User: What surface of the target does this binder cover? The target is a LuxR C-terminal-related transcriptional regulator from unclassified Arthrobacter, possibly one domain of it.
Target sequence: MGEFEKVCVHLAGHDYLTGRALHELLDVSGLIQVTGESATGQQALQQVRDEQPDIVILNAEIAGNGMAETIQDLLVVDANMKVVVLANDSSPEVMDAAHRTGAHGYFLRGAILEDLAAALRIIHRGGSIHPTSPASRDRGKYPSETDEAIRSRFKSFTGRDLQIIRGVTEGLTNTEIAGPLHLSEATVKARISRIKRHLGVTNRVQIAVQSARAGITSSPPEH
Starting 63-residue minibinder: SLSYDLEAERKFVEKVKRLSVTDPKEYEDEDYIGYEVAFPVTDASASDIDENGYVYYRIWVPK

In silico complex, binder last:
Amino acid sequence: MGEFEKVCVHLAGHDYLTGRALHELLDVSGLIQVTGESATGQQALQQVRDEQPDIVILNAEIAGNGMAETIQDLLVVDANMKVVVLANDSSPEVMDAAHRTGAHGYFLRGAILEDLAAALRIIHRGGSIHPTSPASRDRGKYPSETDEAIRSRFKSFTGRDLQIIRGVTEGLTNTEIAGPLHLSEATVKARISRIKRHLGVTNRVQIAVQSARAGITSSPPEH
Amino acid sequence: SLSYDLEAERKFVEKVKRLSVTDPKEYEDEDYIGYEVAFPVTDASASDIDENGYVYYRIWVPK
Repeated sequence: MGEFEKVCVHLAGHDYLTGRALHELLDVSGLIQVTGESATGQQALQQVRDEQPDIVILNAEIAGNGMAETIQDLLVVDANMKVVVLANDSSPEVMDAAHRTGAHGYFLRGAILEDLAAALRIIHRGGSIHPTSPASRDRGKYPSETDEAIRSRFKSFTGRDLQIIRGVTEGLTNTEIAGPLHLSEATVKARISRIKRHLGVTNRVQIAVQSARAGITSSPPEH
Repeated sequence: SLSYDLEAERKFVEKVKRLSVTDPKEYEDEDYIGYEVAFPVTDASASDIDENGYVYYRIWVPK
């Protein structure tokens, strides 16, 4: 039958020498192909609409609106696109921002660069590589999942649980959630704890993040 | 190149397993195995993440 299709990669915001090094590192792979390059986040967004790459390797210091906004905008363009951040140094602020905005990987050049093609293949298959700190270790499961896999987790929630999730996404307190649902505050707290365990998250902000990736939108109740 | 890519991915997963500081059974679900891996950092400026000169990554590998 036909050839295996290559994983298409776009390089965003890298200087000339870094871009050439990335080309050389990825060209040894038979299954990865660099299909485009851009200098700024705005150029990346314009180019990826037509190019439709599988993965964007984004310089953490990309010019324009910056890393975090560029990640968010790319994922709006194509929710199936994988975004991987490449950085020359470590900054806890930058690493945390990349994680919170939905990047599927974050690489320090000195720590993982020789394995880049293999790491990208794992990310393409739905895996992820995220920095952690000792303080956040073991707080929950945080797979780099497709939006379909995340959405599938939400299908097991009851309608009542989904109403609670929407209230959390809107920033409501447990009391504010409980009243309209005719539940006690203690019941809402217990259900939120179960929802966190099911999603593998440690805090209620991450409920909202996964809900957004699953396409669960906040809707006001109709009355 | 297909054989090279599959072997390179296998070797990377073996490296992740060897470097893991967590029990994968604590981070395994139906679709994924999770590892927490300490990578030594070759650039001294990167050591700000960990006082021992390591960067810790959570790596989720699809089954």

Model: It covers a groove with two sides. On one, the target's F4, L31, A118 and I122 form a greasy patch, flanked by basic R121 and R125 and acidic E114 and D115. The binder's helix 1 lies there: F12 is buried among A118, A119 and I122, D5 and E9 face the arginines, and K15 pairs with the acids. On the other, the target strand at S128, H130 and T132 pairs, backbone to backbone, with the binder's strand 3 at W60, R58 and Y56. All structures and binding effects here are computed estimates, and none has been tested by experiment.

User: Start with the helix: A8V+E9N, plus I49A in a loop. The starting design is the reference. What happens?

Model: This variant is predicted to be tolerated, with binding about the same, so the reference stays. A8 only grazes the target's A118, whereas V8 reaches L31. E9 gives up its salt bridges to R121 and R125, and N9 makes only light contact. D5 now forms a salt bridge with R121, which may help offset that loss. I49 touches nothing before or after.

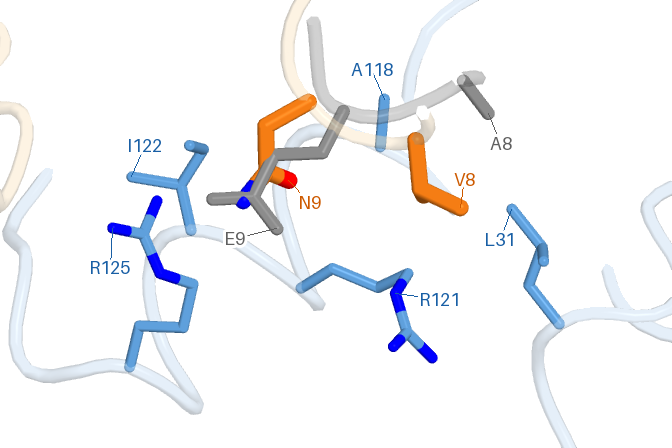
The A8V+E9N substitutions near the target's L31, A118, R121, I122 and R125, with the old side chain in gray, the new one in orange and the target's residues in blue. The close-ups each come from a single predicted structure, whose polar contacts are dashed; only those that persist from model to model count as bonds in the text.

User: Next, strand 3: Y56L+R58M, with D29E in a loop. Do those side chains matter?

Model: Predicted binding hardly changes, and the reference is kept. Positions 56 and 58 hold the target's T132 and H130 through backbone hydrogen bonds, which L56 and M58 preserve. M58 also packs against R139. Position 29 has no steady contact with either residue. The likely reason is that the strand pairing doesn't depend on these side chains.

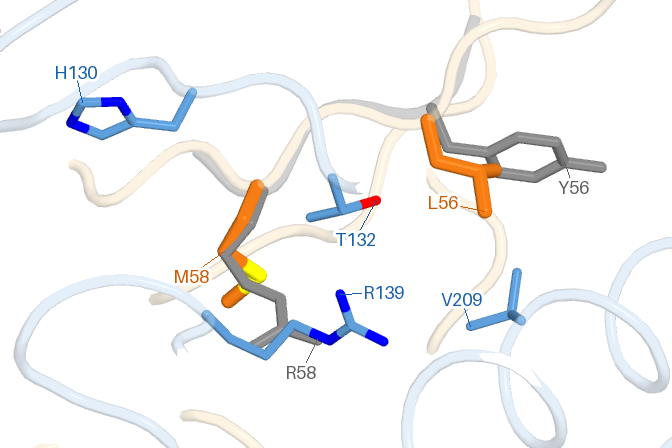
The Y56L+R58M substitutions beside the target's H130, T132, R139 and V209.

User: And V55K+Y56T on the same strand, with Y27H on strand 1?

Model: Again the variant is predicted to be neutral, and nothing is carried forward. V55 packs on the target's L108; K55 keeps that contact, adds P131 and hydrogen-bonds to the backbone of T132. T56 retains the backbone pairing with T132. Y27 is away from the target, as is H27. The extra contacts bring no predicted gain.

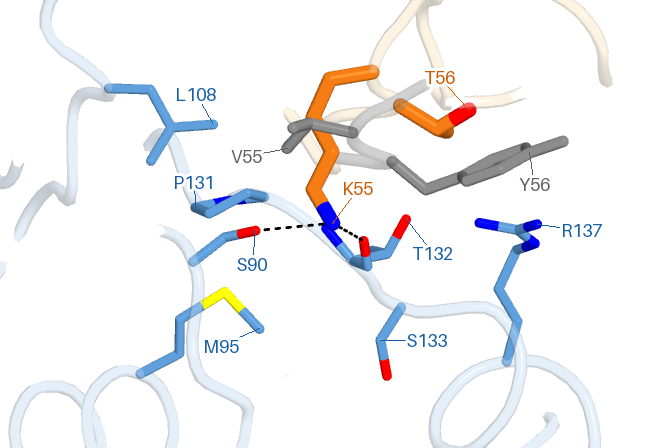
The V55K+Y56T substitutions near the target's L108, P131 and T132.

User: Now strand 2: Y32N+E36A, with E28K on strand 1. Both strand 2 residues hydrogen-bond to the target, don't they?

Model: They do, yet losing those bonds is predicted to be tolerated, and the reference stands. Y32 bonds to the backbone of G126 and packs on it, while N32 only brushes G126 and G127. E36 bonds to T132, and A36 reaches nothing. E28 has no steady contact, nor does K28. This edge of the interface seems to contribute little to the prediction.

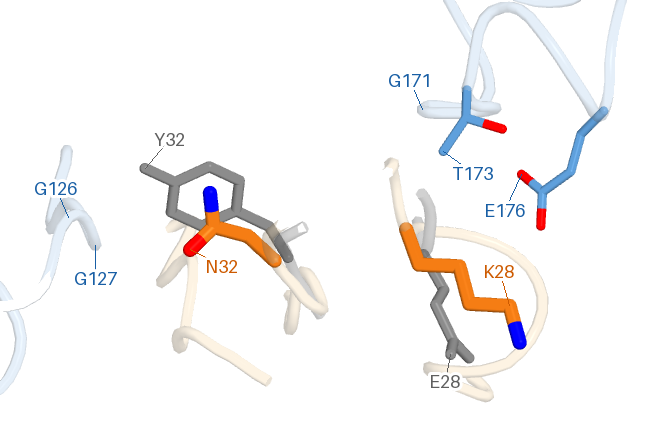
The Y32N+E28K substitutions, with the target's G126, G127 and T173 among the residues drawn.

User: What about E9V+K15H on the helix, with W60Q on strand 3?

Model: This variant is predicted to be severely damaging, so it is dropped. In the reference, E9 bridges to the target's R121 and R125, K15 bridges to E114 and D115, and W60 pairs with S128 through its backbone. With all three changed, the model no longer places the binder reliably, so there are no new contacts to read. Removing charge partners at both ends of the helix may be part of the cause, but the three can't be separated.

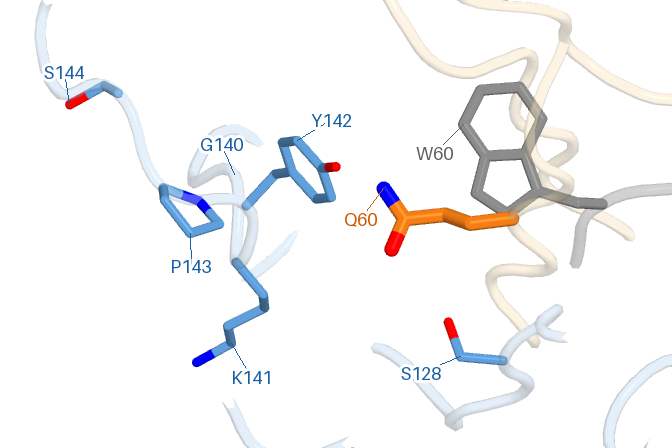
The W60Q substitution near the target's S128, K141, Y142 and P143.

User: Then three acidic loop residues: D29T+D31E+D48Q. None has a steady contact to begin with.

Model: Together they are predicted to bind better, and the variant becomes the new reference. Q48 now hydrogen-bonds to the backbone of the target's S90 and packs on M95; T29 and E31 still touch nothing steadily. A neutral, polar glutamine plausibly suits that spot, although the pose also shifts and no variant tests D48Q alone.

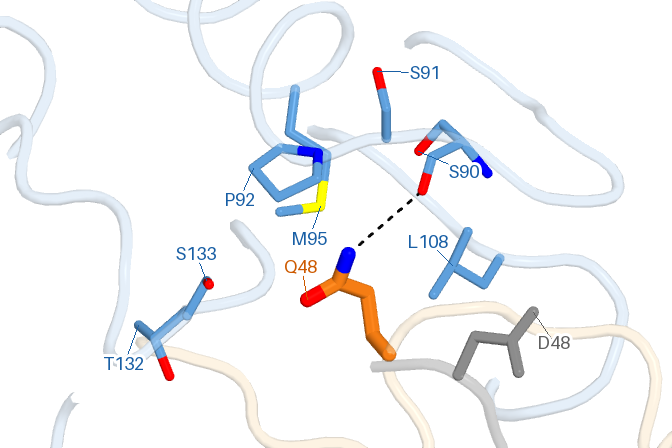
The D48Q substitution near the target's S90, M95 and neighboring residues.

User: On that reference, how do T22N+A46Y in the loops and R58M on strand 3 fare?

Model: They leave predicted binding about where it was, so the reference is unchanged. Y46 gains packing on the target's D89 and L108, where A46 had nothing. M58 keeps the backbone pairing with H130 but loses R58's packing on Y142. Position 22 stays out of contact. Elsewhere L2 comes off F4 and L31, so gains and losses may roughly cancel.

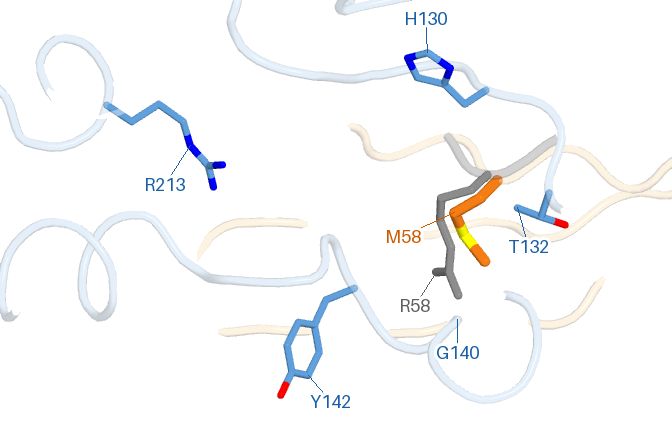
The R58M substitution near the target's H130, T132 and Y142.

User: Try E9Y on the helix, S45R in a loop and Y57V on strand 3.

Model: That combination is predicted to be highly damaging, and it is rejected. Y57 is a busy residue: it hydrogen-bonds to the backbone of the target's L108 and packs on A111, I129, H130 and P131. E9 again bridges to R121 and R125, while S45 only grazes D89. The modeled complex loses its dependable placement. Valine can't supply tyrosine's hydroxyl or ring, a plausible factor, but E9Y may matter as much.

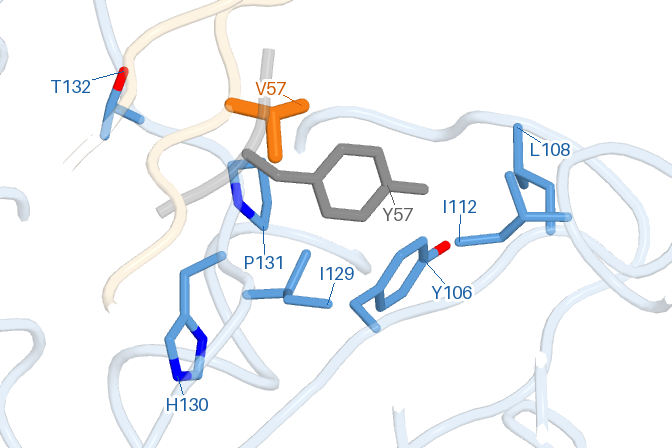
The Y57V substitution near the target's L108, I129, H130 and P131.

User: And P62Y at the end of strand 3, with S47E in a loop and Y27D on strand 1?

Model: The prediction is worse binding, so the reference holds. P62 packs on the target's R125, G126 and G127; Y62 keeps only R125, though it adds a hydrogen bond there. S47 loses its bond to the backbone of S90, and E47 just skims S90, S91 and P92. Y27's packing on E145 disappears with D27. Three contacts weaken at once, and the blame can't be divided.

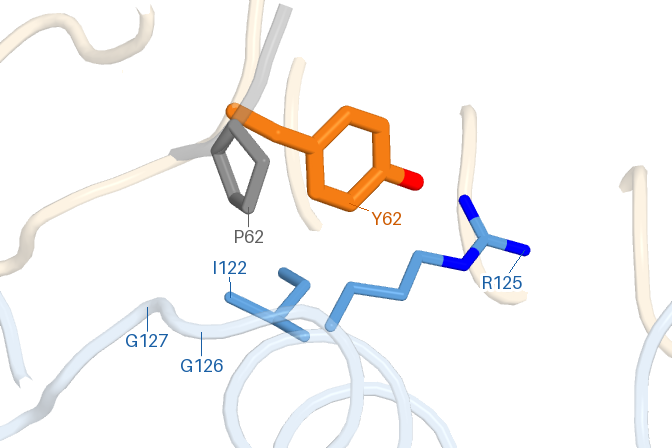
The P62Y substitution near the target's R125, G126 and G127.

User: Y57 again, this time Y57R, with F39H on strand 2 and E26A on strand 1?

Model: Far worse binding is predicted, and the variant is discarded. R57 bonds to the backbone of the target's A111 instead of L108 and keeps packing on I129 and H130, but not P131. F39 loses its packing on I112, and E26 its faint touch on R153. Placing a charge and a polar ring where two aromatic side chains met greasy residues is a likely problem, though the share of each is unknown.

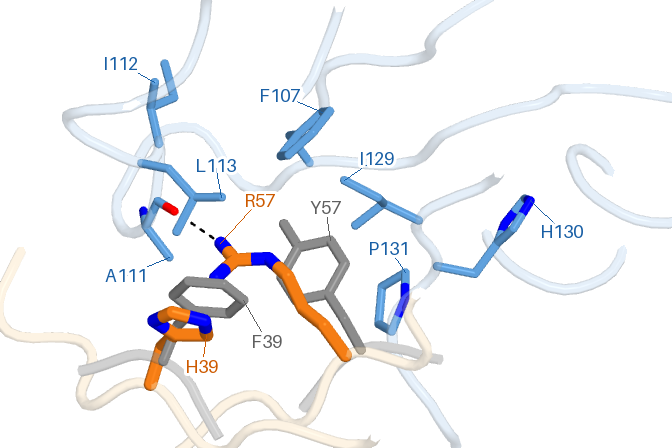
The Y57R+F39H substitutions near the target's A111, I112, I129, H130 and P131.

User: Would the milder Y57F do, together with Y56W and, on the helix, L2P?

Model: Not in this company: the variant is predicted to bind worse, and the reference remains. F57 still packs on the target's I129, H130 and P131 but, lacking the hydroxyl, loses the bond to the backbone of L108. W56 keeps its backbone pairing with T132. P2 drops L2's packing on F4 and L31, and D5 loses its hydrogen bonds to S29 and G30. The harm could come from either end.

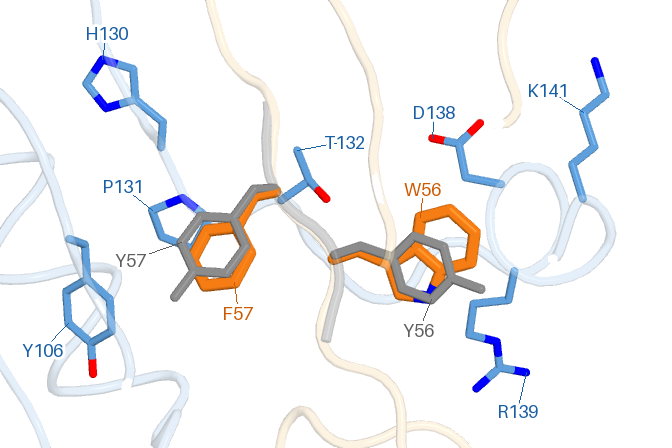
The Y57F+Y56W substitutions near the target's H130, P131, T132 and R139.

User: Two loop positions next: T42E+A46M.

Model: The pair is predicted to be advantageous and becomes the reference. The direct contacts don't explain why: T42 barely meets the target's G110, E42 doesn't touch the target, and position 46 is free of it before and after. The pose shifts, though. Y4 now packs on L31, K15 on D115 and V61 on I122, while L2 leaves F4 and L31.

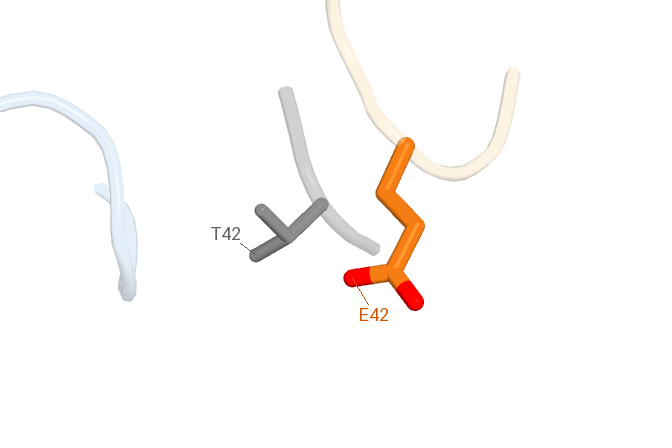
The T42E substitution, with no target residue close enough to be drawn.

User: Back to the helix, with Y4K+A8I, plus V41A in a loop. Isn't lysine odd beside a greasy patch?

Model: Even so, the variant is predicted to bind better, and it is the new reference. Y4 packs on the target's L31, whereas K4 packs on F4. I8 fills space that A8 barely reached, touching F4, L31 and A118. V41 gives up only a faint contact with S90. The larger greasy side chain at position 8 is a reasonable explanation, but it isn't isolated from the other two.

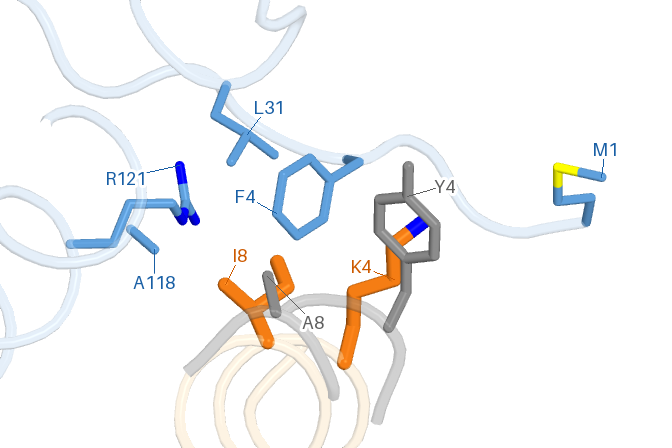
The Y4K+A8I substitutions near the target's F4, L31 and A118.

User: What if three of the carried substitutions are undone: K4Y+T29D+E42T?

Model: Undoing them is predicted to be damaging, so all three stay as they are in the reference. Y4 packs on both F4 and L31 of the target, so lost contact at that position isn't the explanation. D29 swaps packing on Y142 for a salt bridge with R204, and T42 trades packing on G110 for a light touch on N88 and R109. Y32 also leaves P143, and E36 and Y56 leave R137. Which reversal does the harm is unclear.

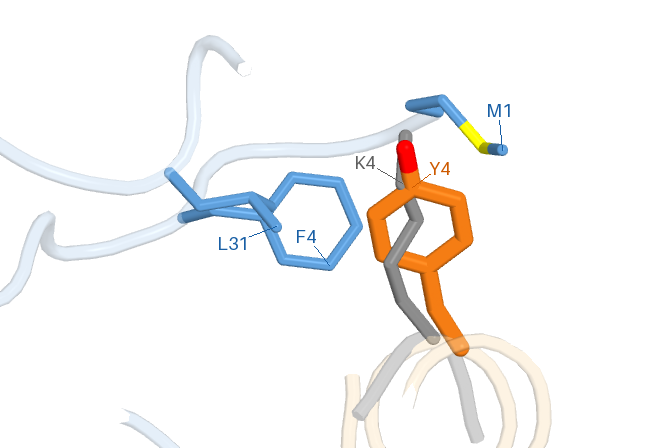
The K4Y substitution near the target's M1, F4 and L31.

User: And K4R on the helix, E36V on strand 2 and Q48R in the loop?

Model: These are predicted to make little difference, so the reference is not replaced. R4 packs on the target's F4 just as K4 does, which fits their shared positive charge and long chain. V36 loses E36's packing on R137. R48 gives up the hydrogen bond to the backbone of S90 but still packs on M95.

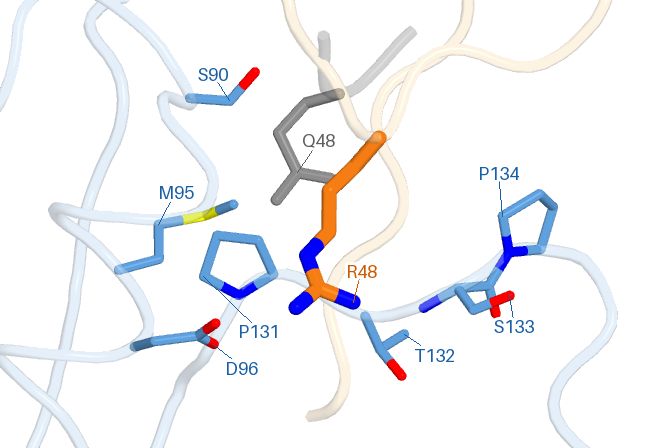
The Q48R substitution near the target's S90, M95, T132 and S133.

User: Which design ends up best, and how far has it come?

Model: The best is the reference that came from Y4K+A8I+V41A. It also carries D29T, D31E, D48Q, T42E and A46M, and is predicted to bind far better than the starting design.
Final sequence: SLSKDLEIERKFVEKVKRLSVTDPKEYETEEYIGYEVAFPAEDASMSQIDENGYVYYRIWVPK

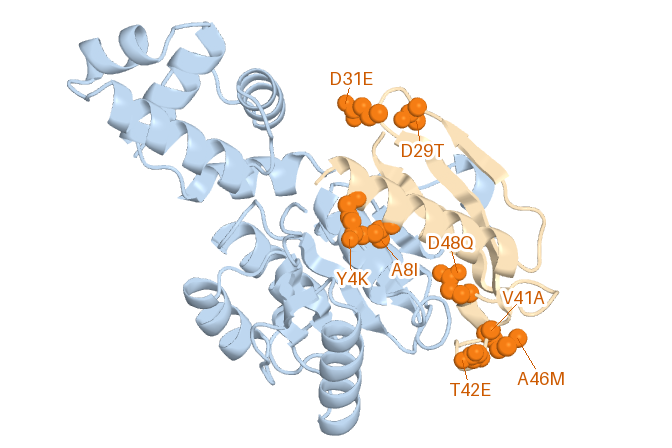
The whole final complex, with the target in pale blue, the binder in pale orange and the side chains that differ from the start as orange spheres.

User: So what does this target want from a binder?

Model: The predictions favor a helix with a greasy face and charged flanks. F12 sits among the target's I112, A118, A119, I122 and I129, and isoleucine at position 8 adds to that core. Position 4 accepts lysine or arginine against F4. D5 and E9 suit R121 and R125, and K15 suits E114 and D115. Asparagine at 9 is tolerated in its one trial, but valine and tyrosine there both appear in variants that fail badly.

On strand 3, keep the backbone pairing with S128, H130 and T132. The side chains at 56 and 58 are fairly free, and lysine is tolerated at 55. Position 57 is the one to protect: valine, arginine and phenylalanine all come with worse predictions, always alongside other substitutions, so tyrosine, with both ring and hydroxyl, is the safest choice. Proline at 62 and serine at 47 also look worth keeping, on the evidence of one mixed variant.

In the loops, a neutral polar or basic side chain at 48 suits the surface around S90 and M95. Positions 32 and 36 tolerate change. Avoid stripping the helix of its charges, or putting charge where Y57 meets I129 and P131. Because substitutions were made in groups, these remain leanings, not proven rules.